Side-chain replacements in a minibinder against an HPt domain-containing protein

The binder covered a largely helical surface of its target, an HPt domain-containing protein from Steroidobacteraceae, where nonpolar side chains lay among polar and charged ones. It was a 72-residue minibinder that met this surface with its first and third helices. All structures and binding effects described here came from computation, not from measurement.

Target sequence: MYPILTRDCHHLHMSHSADAPSDSPAVLDPCMFQDLLESLVAPVAVAAIYQKFLDNAATFIRELASQDDAARVETMHTLKGSAAMLGANRLSALAAKLQSQLHGSIVQVDQAARELEVELAKFREAAAERLLSAGVTLGP

Starting binder sequence: SSSSSSRRKKRKILRIFLKVIEEMEENADDNEDAEERREAILEEAWEEIREVVEDDDELADRAKNFFKMFFT

Co-folded model of the target and the binder:
């Protein structure tokens, strides 16, 4: 069953090859999510990891305004790597882009935080939807 | 394939991470003995993670950033 579901993870909403969806990263990597469900014993354990990531990432984003440029680079690097671990590939790519912009010039930090908040919210919604399908509710 | 192997390694790392969360919560008291135990928990976890990542420096960096997100 799960090998068939792995294919379903790739196709149900992103099967539009003509729009080049294979080149666009998903908000949440569905194969990574399914692998976590199978690996972590119970959906509540998956939800706990996702919840803690979401809460801490939101804190890191809020702290950007009070950081100097070196700390902002480290924050972006931490967001990039940690998001990649959970299959938040769009959020990871955005963090990498913003990190590169900080290296090259002064970036509007408020705009960067808003972009990150939008992508984090999209990831939260995608994760909440899949966890709910598995019988678990994410906290606020 | 390499993407399948990478996902298996990520799963192992996240399983180690979940164990660390549980152990850290069991040792959350604000005293020197609990702090020493938390440090030992993290050191042991990193030894396990190094065995999982082997020579994959990119995965090792991502795992380090993941732990940094939660434990700093």
């Amino acid at each position: 069953m799960y090998p068939i579901l792995t294919r379903d993870c790739h196709h149900l909403h992103m099967s539009h090859s003509a729009d080049a969806p294979s080149d666009s990263p998903a908000v949440l990597d569905p194969c990574m999510f399914q692998d976590l469900l199978e690996s972590l014993v119970a959906p509540v354990a998956v939800a706990a990891i996702y919840q803690k990531f979401l809460d801490n990432a939101a804190t890191f984003i809020r702290e950007l305004a009070s950081q100097d440029d070196a700390a902002r680079v480290e924050t972006m690097h931490t967001l990039k790597g940690s998001a990649a671990m959970l299959g938040a590939n769009r959020l990871s790519a955005l963090a990498a882009k913003l990190q590169s912009q900080l290296h090259g010039s002064i970036v509007q930090v408020d705009q960067a935080a808003r972009e990150l908040e939008v992508e984090l919210a999209k990831f939260r919604e995608a994760a909440a939807e899949r966890l709910l399908s598995a019988g678990v509710t994410l906290g606020p | 394939s390499s993407s399948s192997s990478s996902r298996r390694k990520k799963r192992k790392i996240l399983r180690i991470f979940l164990k660390v969360i549980e152990e850290m919560e069991e040792n959350a008291d604000d005293n020197e003995d609990a702090e020493e135990r938390r440090e030992a928990i993290l050191e042991e976890a990193w030894e396990e993670i190094r065995e999982v990542v082997e020579d994959d420096d990119e995965l090792a960096d991502r795992a380090k950033n993941f732990f940094k997100m939660f434990f700093t």

Each candidate was made by replacing binder residues in the incumbent, the best design up to that point, and was compared with it.

The first candidate carried M69I in helix 3. Binder Met69 lay in a pocket formed by target Phe53, Asn56, Ala57, Phe60, Thr78, Leu79 and Ser82, its backbone hydrogen-bonded to Asn56. Predicted affinity stayed about level, and the starting design remained the incumbent. Ile69 kept all these contacts except Leu79, suggesting that another sizeable nonpolar side chain could serve here. Elsewhere, binder Arg7 lost its salt bridge to target Asp35.

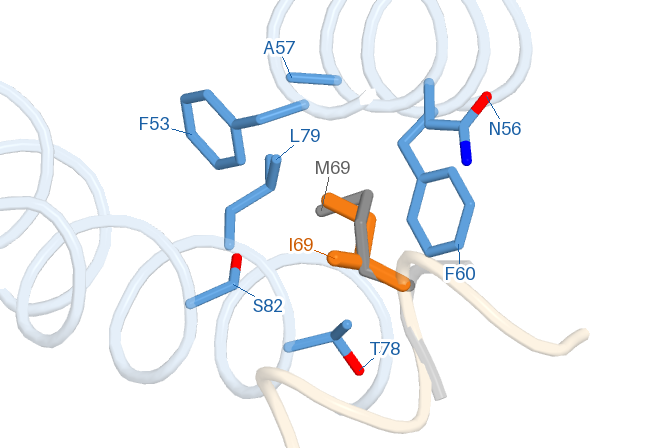
M69I near target Phe53, Phe60 and Leu79, with the old side chain gray, the new one orange and target residues blue. Dashes in these pictures mark polar contacts in a single prediction; the discussion ignores those that don't recur across predictions.

M69S put a small polar residue in place of the same pocket-filling methionine. Set against the incumbent, this candidate was a weaker predicted binder. Ser69 retained the backbone hydrogen bond to target Asn56 but otherwise touched only Phe60, probably leaving much of the pocket empty.

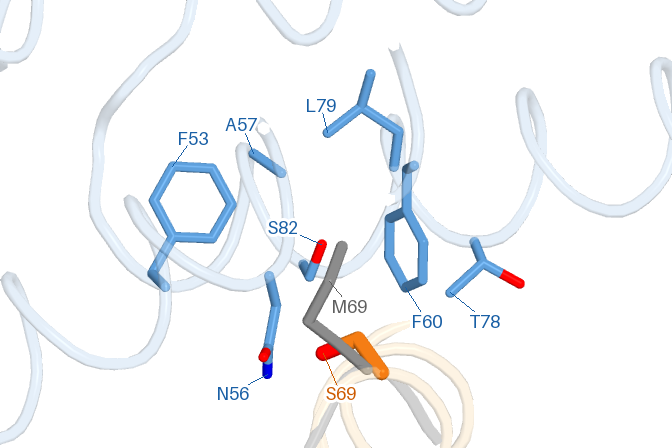
M69S among target Phe53, Asn56 and Phe60.

D61S and M69A together replaced the binder aspartate that hydrogen-bonded to target His77 and the methionine in the pocket. The candidate showed reduced binding in the model. Ser61 only grazed His77, and Ala69, like serine, kept just the Asn56 bond and the Phe60 contact. Lost pocket packing was a likely cause, though the replacements were not separated.

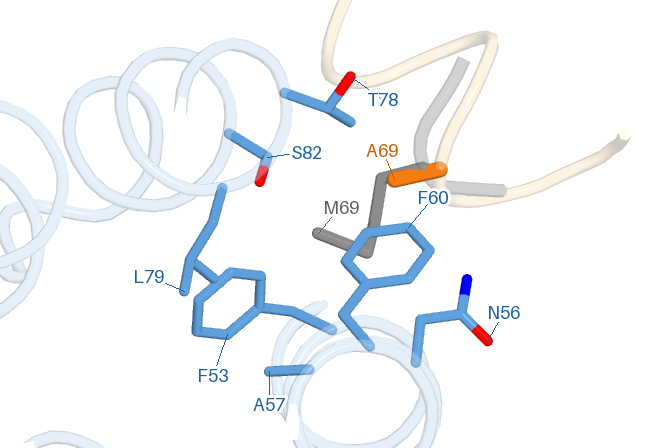
M69A with target Asn56, Phe60 and Thr78.

In helix 1, R11L replaced an arginine that formed a salt bridge with target Asp35 and a hydrogen bond with Ser39. The computed effect on binding was positive, and this candidate became the incumbent. Leu11 still lay against both residues and also reached target Met32 and Leu36, so burial of nonpolar surface may have outweighed the lost polar bonds. Binder Arg7 and Ile21 gained contacts with target Met32 and Lys52, respectively, and the binder Asn65 backbone bonded to target Ser82.

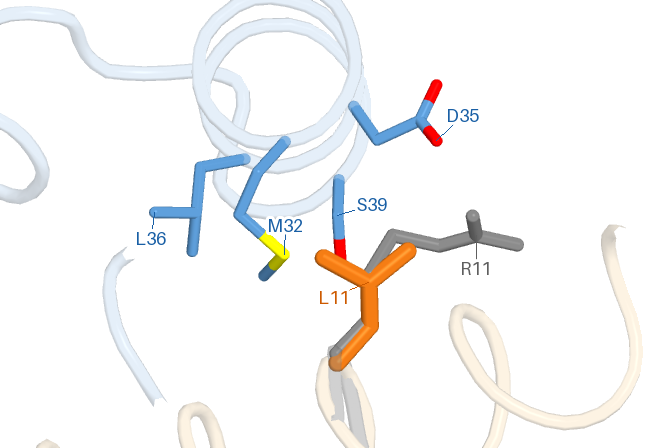
R11L beside target Met32, Asp35, Leu36 and Ser39.

R7L made the same exchange a turn away, where binder Arg7 touched target Cys31 and Met32 and formed a salt bridge with Asp35. This candidate was predicted to underperform the incumbent. Leu7 touched Met32 and Asp35, apparently giving up the charge pair without reaching any new nonpolar residue in return.

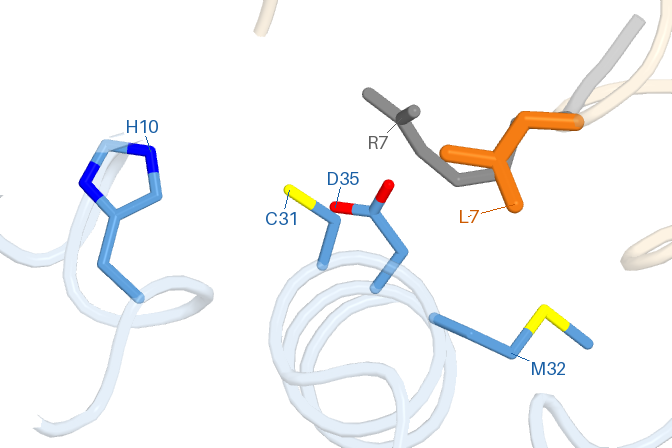
R7L beside target Cys31, Met32 and Asp35.

I13V and F70Y altered binder Ile13, which rested on target Met85, and Phe70, which rested on target Lys52 and Phe53. With both, the binder was expected to bind less tightly. Val13 kept Met85, but Tyr70 lost Phe53, and binder Arg7, Leu18 and Ile21 lost their respective contacts with target Met32, Ile49 and Lys52. The added hydroxyl may have disturbed local packing, although F70Y was not tested alone.

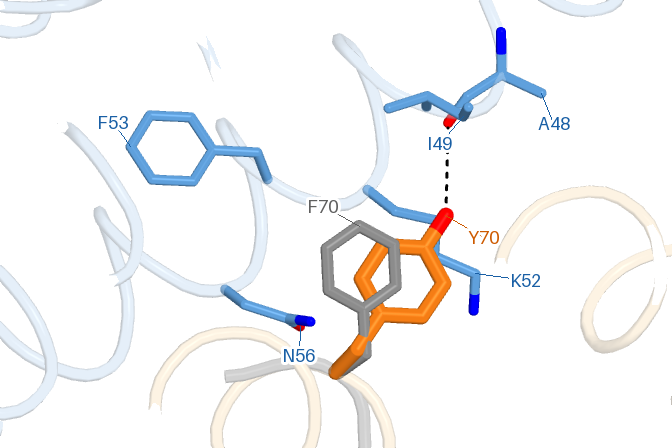
F70Y near target Ile49, Lys52 and Phe53.

L18M replaced a helix 1 leucine lying against target Leu40 and Ile49. Modelled affinity was essentially level, and the incumbent was retained. Met18 touched the same residues, consistent with an even exchange between nonpolar side chains of similar size.

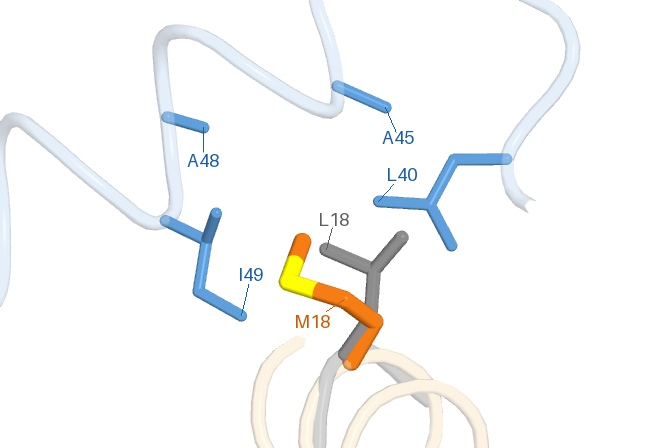
L18M near target Leu40, Ala45 and Ile49.

F66Y added a hydroxyl to a helix 3 ring that sat against target Ser82, Met85 and Leu86. The candidate was a weaker predicted binder than the incumbent. Tyr66 hydrogen-bonded to the backbone of target Ile49 and touched Phe53, but lost Leu86 and its own backbone bond to Ser82, while binder Phe70 lost Phe53. The new hydrogen bond seemingly did not repay this rearrangement.

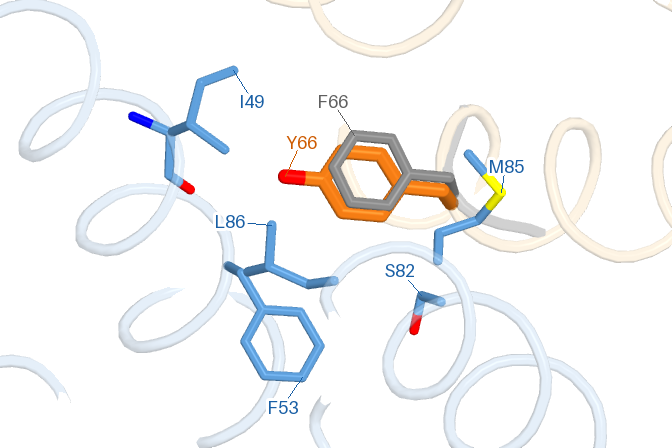
F66Y among target Ile49, Phe53, Ser82, Met85 and Leu86.

I13M and A63S changed two binder residues near target Met85, which Ile13 contacted and Ala63 only brushed. The candidate showed about unchanged predicted binding and was not kept. Each new residue met Met85 much as the old one had. Nearby gains and losses may have cancelled: binder Lys10 moved its hydrogen bond from the backbone of target Ala84 to that of Met85, binder Arg15 and Leu59 gained contacts, and binder Arg7 lost packing.

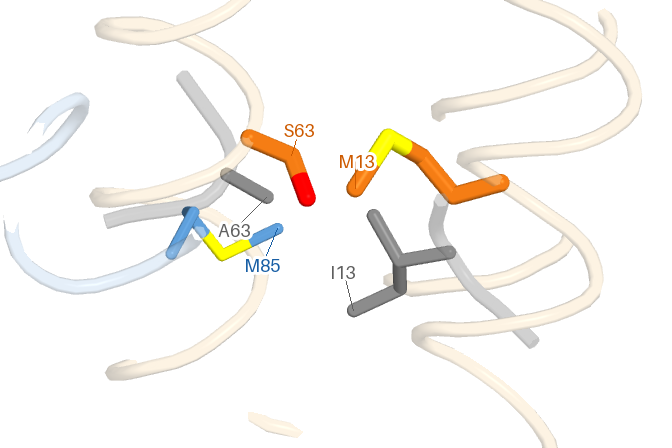
I13M and A63S around target Met85.

I13V was next paired with N65S. Binder Ile13 contacted target Met85, while Asn65 lay along target His77, Thr78 and Gly81. The computed effect was neutral, leaving the incumbent in place. Val13 kept Met85, and Ser65 lost His77 but retained Thr78, Gly81 and the backbone bond to target Ser82. Both positions appeared to tolerate smaller residues, which pointed to tyrosine as the liability in the earlier I13V and F70Y pair.

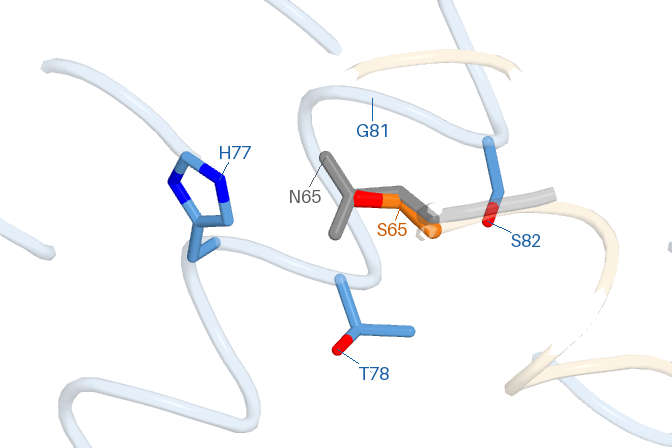
N65S beside target His77, Thr78, Gly81 and Ser82.

D61L and M69T replaced the binder's hydrogen-bond partner for target His77 and its pocket methionine. This candidate was predicted to fall far short of the incumbent. Leu61 made no persistent contact, and Thr69 kept only target Phe60 and the Asn56 bond. Binder Asn65 gained a bond to His77, but both it and Phe66 lost backbone bonds to target Ser82. A small polar residue in the pocket and the loss of Asp61 could each have contributed.

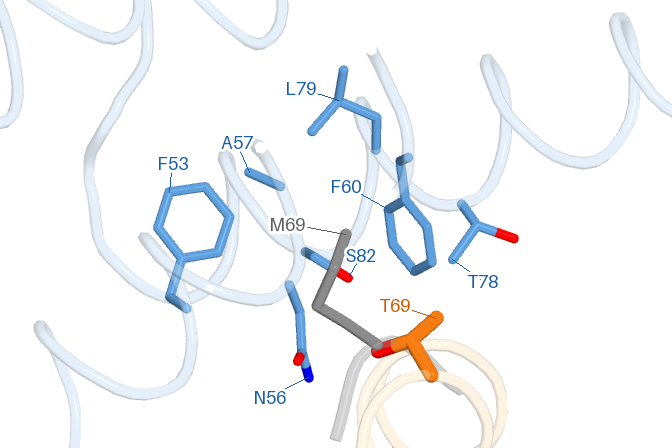
M69T among target Phe53, Asn56, Phe60 and Ser82.

L18E and F70L replaced binder Leu18, which touched target Leu40 and Ile49, and Phe70, which touched target Lys52 and Phe53. The binder was now expected to bind more tightly, and both replacements joined R11L in the incumbent. Glu18 kept its neighbours and added target Ala45; Leu70 kept its own and added a backbone hydrogen bond to target Asn56. Binder Ile21 and Phe66 gained target Ile49, and binder Phe71 gained Lys52, although the backbone bonds to Ser82 and the contact of binder Leu11 with Met32 were lost. The smaller leucine may have let surrounding residues settle closer, but neither replacement could be credited alone.

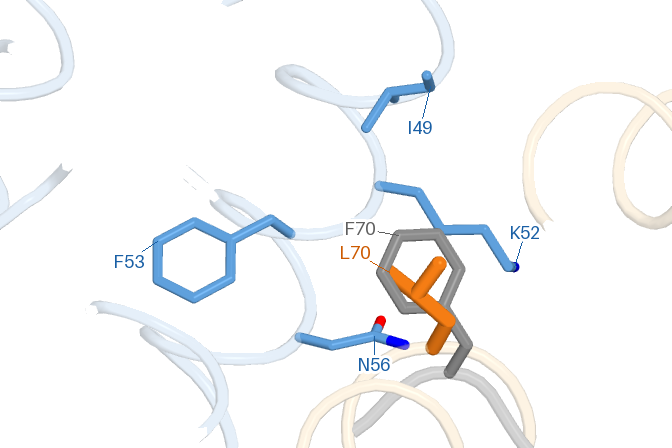
F70L near target Ile49, Lys52, Phe53 and Asn56.

L14I and R62N altered binder Leu14, set among target Met32, Leu36, Met85 and Leu86, and Arg62, which lay across target Gly81, Ala84 and Met85. Predicted affinity stayed roughly level, and the incumbent stood. Ile14 kept only Leu36, and Asn62 lost Ala84. Several contacts with target Ile49 also disappeared, while binder Leu11, Glu18 and Lys68 made new ones elsewhere. The contacts did not clearly explain why these losses were tolerated.

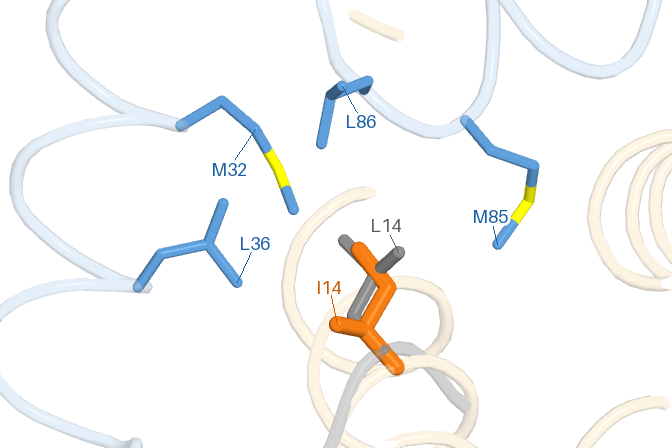
L14I among target Met32, Leu36, Met85 and Leu86.

K10R, N65S and F66L were made together. Binder Lys10 touched target Met32 and Met85 and bonded to the Ala84 backbone; Asn65 bonded to the target His77 backbone and touched Thr78 and Gly81; and Phe66 contacted target Ile49, Phe53, Ser82, Met85 and Leu86. The candidate showed improved predicted binding, and all three replacements were carried forward. Arg10 kept Met32 and Met85, Ser65 lay against Thr78, Gly81 and Ser82, and Leu66 kept Ser82, Met85 and Leu86. Binder Glu18 left Ile49 and hydrogen-bonded to the backbone of Val41 in a target loop. Smaller side chains may have seated helix 3 better, but several contacts were lost and the source of the gain was unresolved.

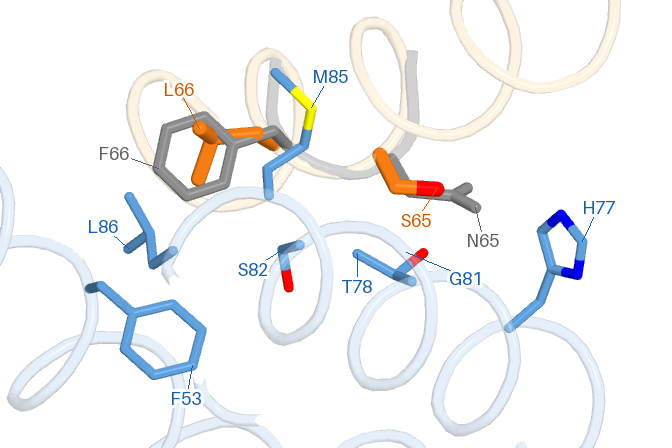
F66L and N65S near target Thr78, Gly81, Ser82, Met85 and Leu86.

M69V shortened the binder methionine, which still reached all its original pocket neighbours. The computed effect on binding was neutral, and Met69 was retained. Val69 touched target Phe53, Asn56 and Ser82 and kept the backbone bond, while binder Leu14 regained target Met85. Unlike the similarly sized threonine, valine preserved the Phe53 contact, suggesting that nonpolar character mattered more than length, though the two were tested in different backgrounds.

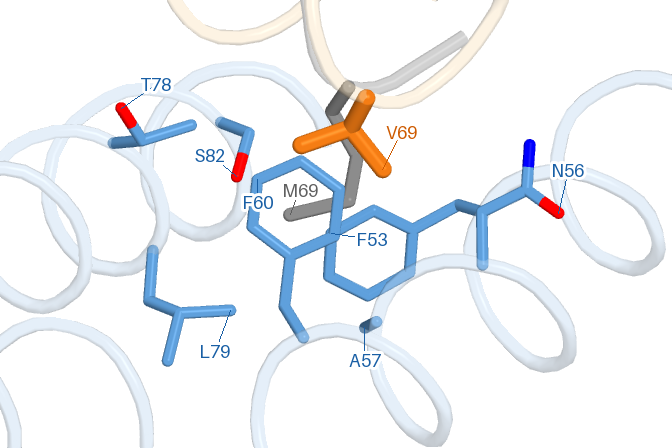
M69V with target Phe53, Asn56 and Ser82.

L11M, L59Q and A63I replaced binder Leu11, then against target Asp35 and Ser39, and Leu59 and Ala63, both in marginal contact with target Met85. This candidate underperformed the incumbent in predicted binding. Met11 added target Leu36, Gln59 remained marginal, and Ile63 settled on Met85, while binder Arg10 and Ile13 lost that residue. Arg10 paired with Asp35, and binder Arg15 lost its hydrogen bond to Ser39. The bulkier Ile63 may have displaced helix 1 from Met85, although its effect was not isolated.

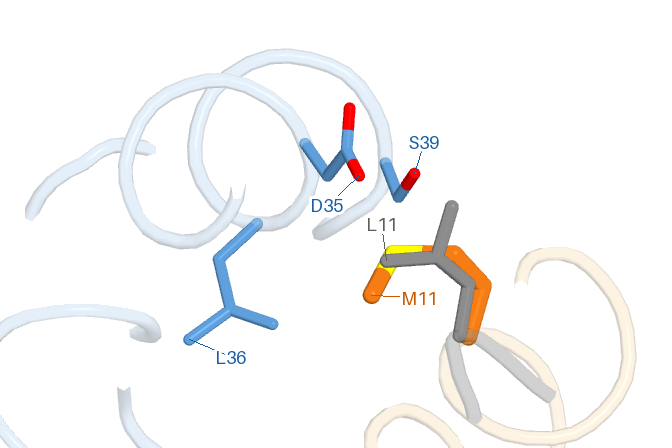
L11M beside target Asp35, Leu36 and Ser39.

The best design overall carried K10R, R11L, L18E, N65S, F66L and F70L. It was predicted to bind far better than the starting design, and its interface was modelled with confidence.

Final binder sequence: SSSSSSRRKRLKILRIFEKVIEEMEENADDNEDAEERREAILEEAWEEIREVVEDDDELADRAKSLFKMLFT

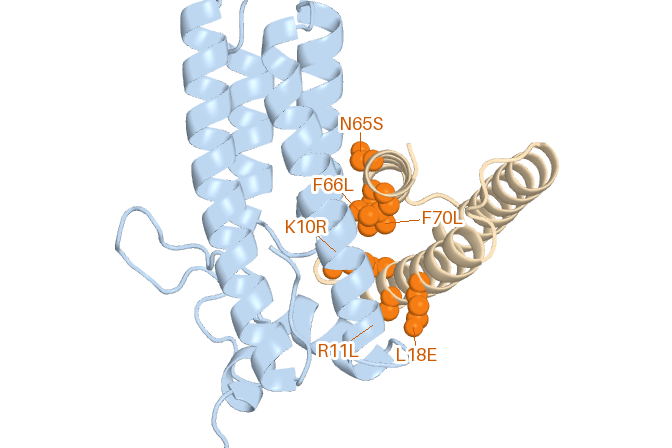
The final complex, with the target pale blue, the binder pale orange and side chains that differ from the start as orange spheres.

On binder helix 3, the predictions favored a nonpolar residue at position 69, in the pocket around target Phe53 and Phe60, where methionine, isoleucine and valine served about equally. Leucines at 66 and 70 covered target Met85, Leu86, Lys52 and Phe53, and serine at 65 faced target Gly81, though each entered alongside other replacements. Binder Asp61 supplied a hydrogen bond to target His77.

On binder helix 1, the predictions favored arginine over leucine at position 7, paired with target Asp35, but leucine over arginine at 11. Binder Arg10, Ile13 and Leu14 covered the nonpolar patch of target Met32, Leu36 and Met85, and Glu18, introduced with Leu70, reached the target loop at Val41. The predictions argued directly against serine at binder position 69 and tyrosine at 66 and, from combined replacements only, against alanine or threonine at 69, tyrosine at 70 and a bulky residue at 63.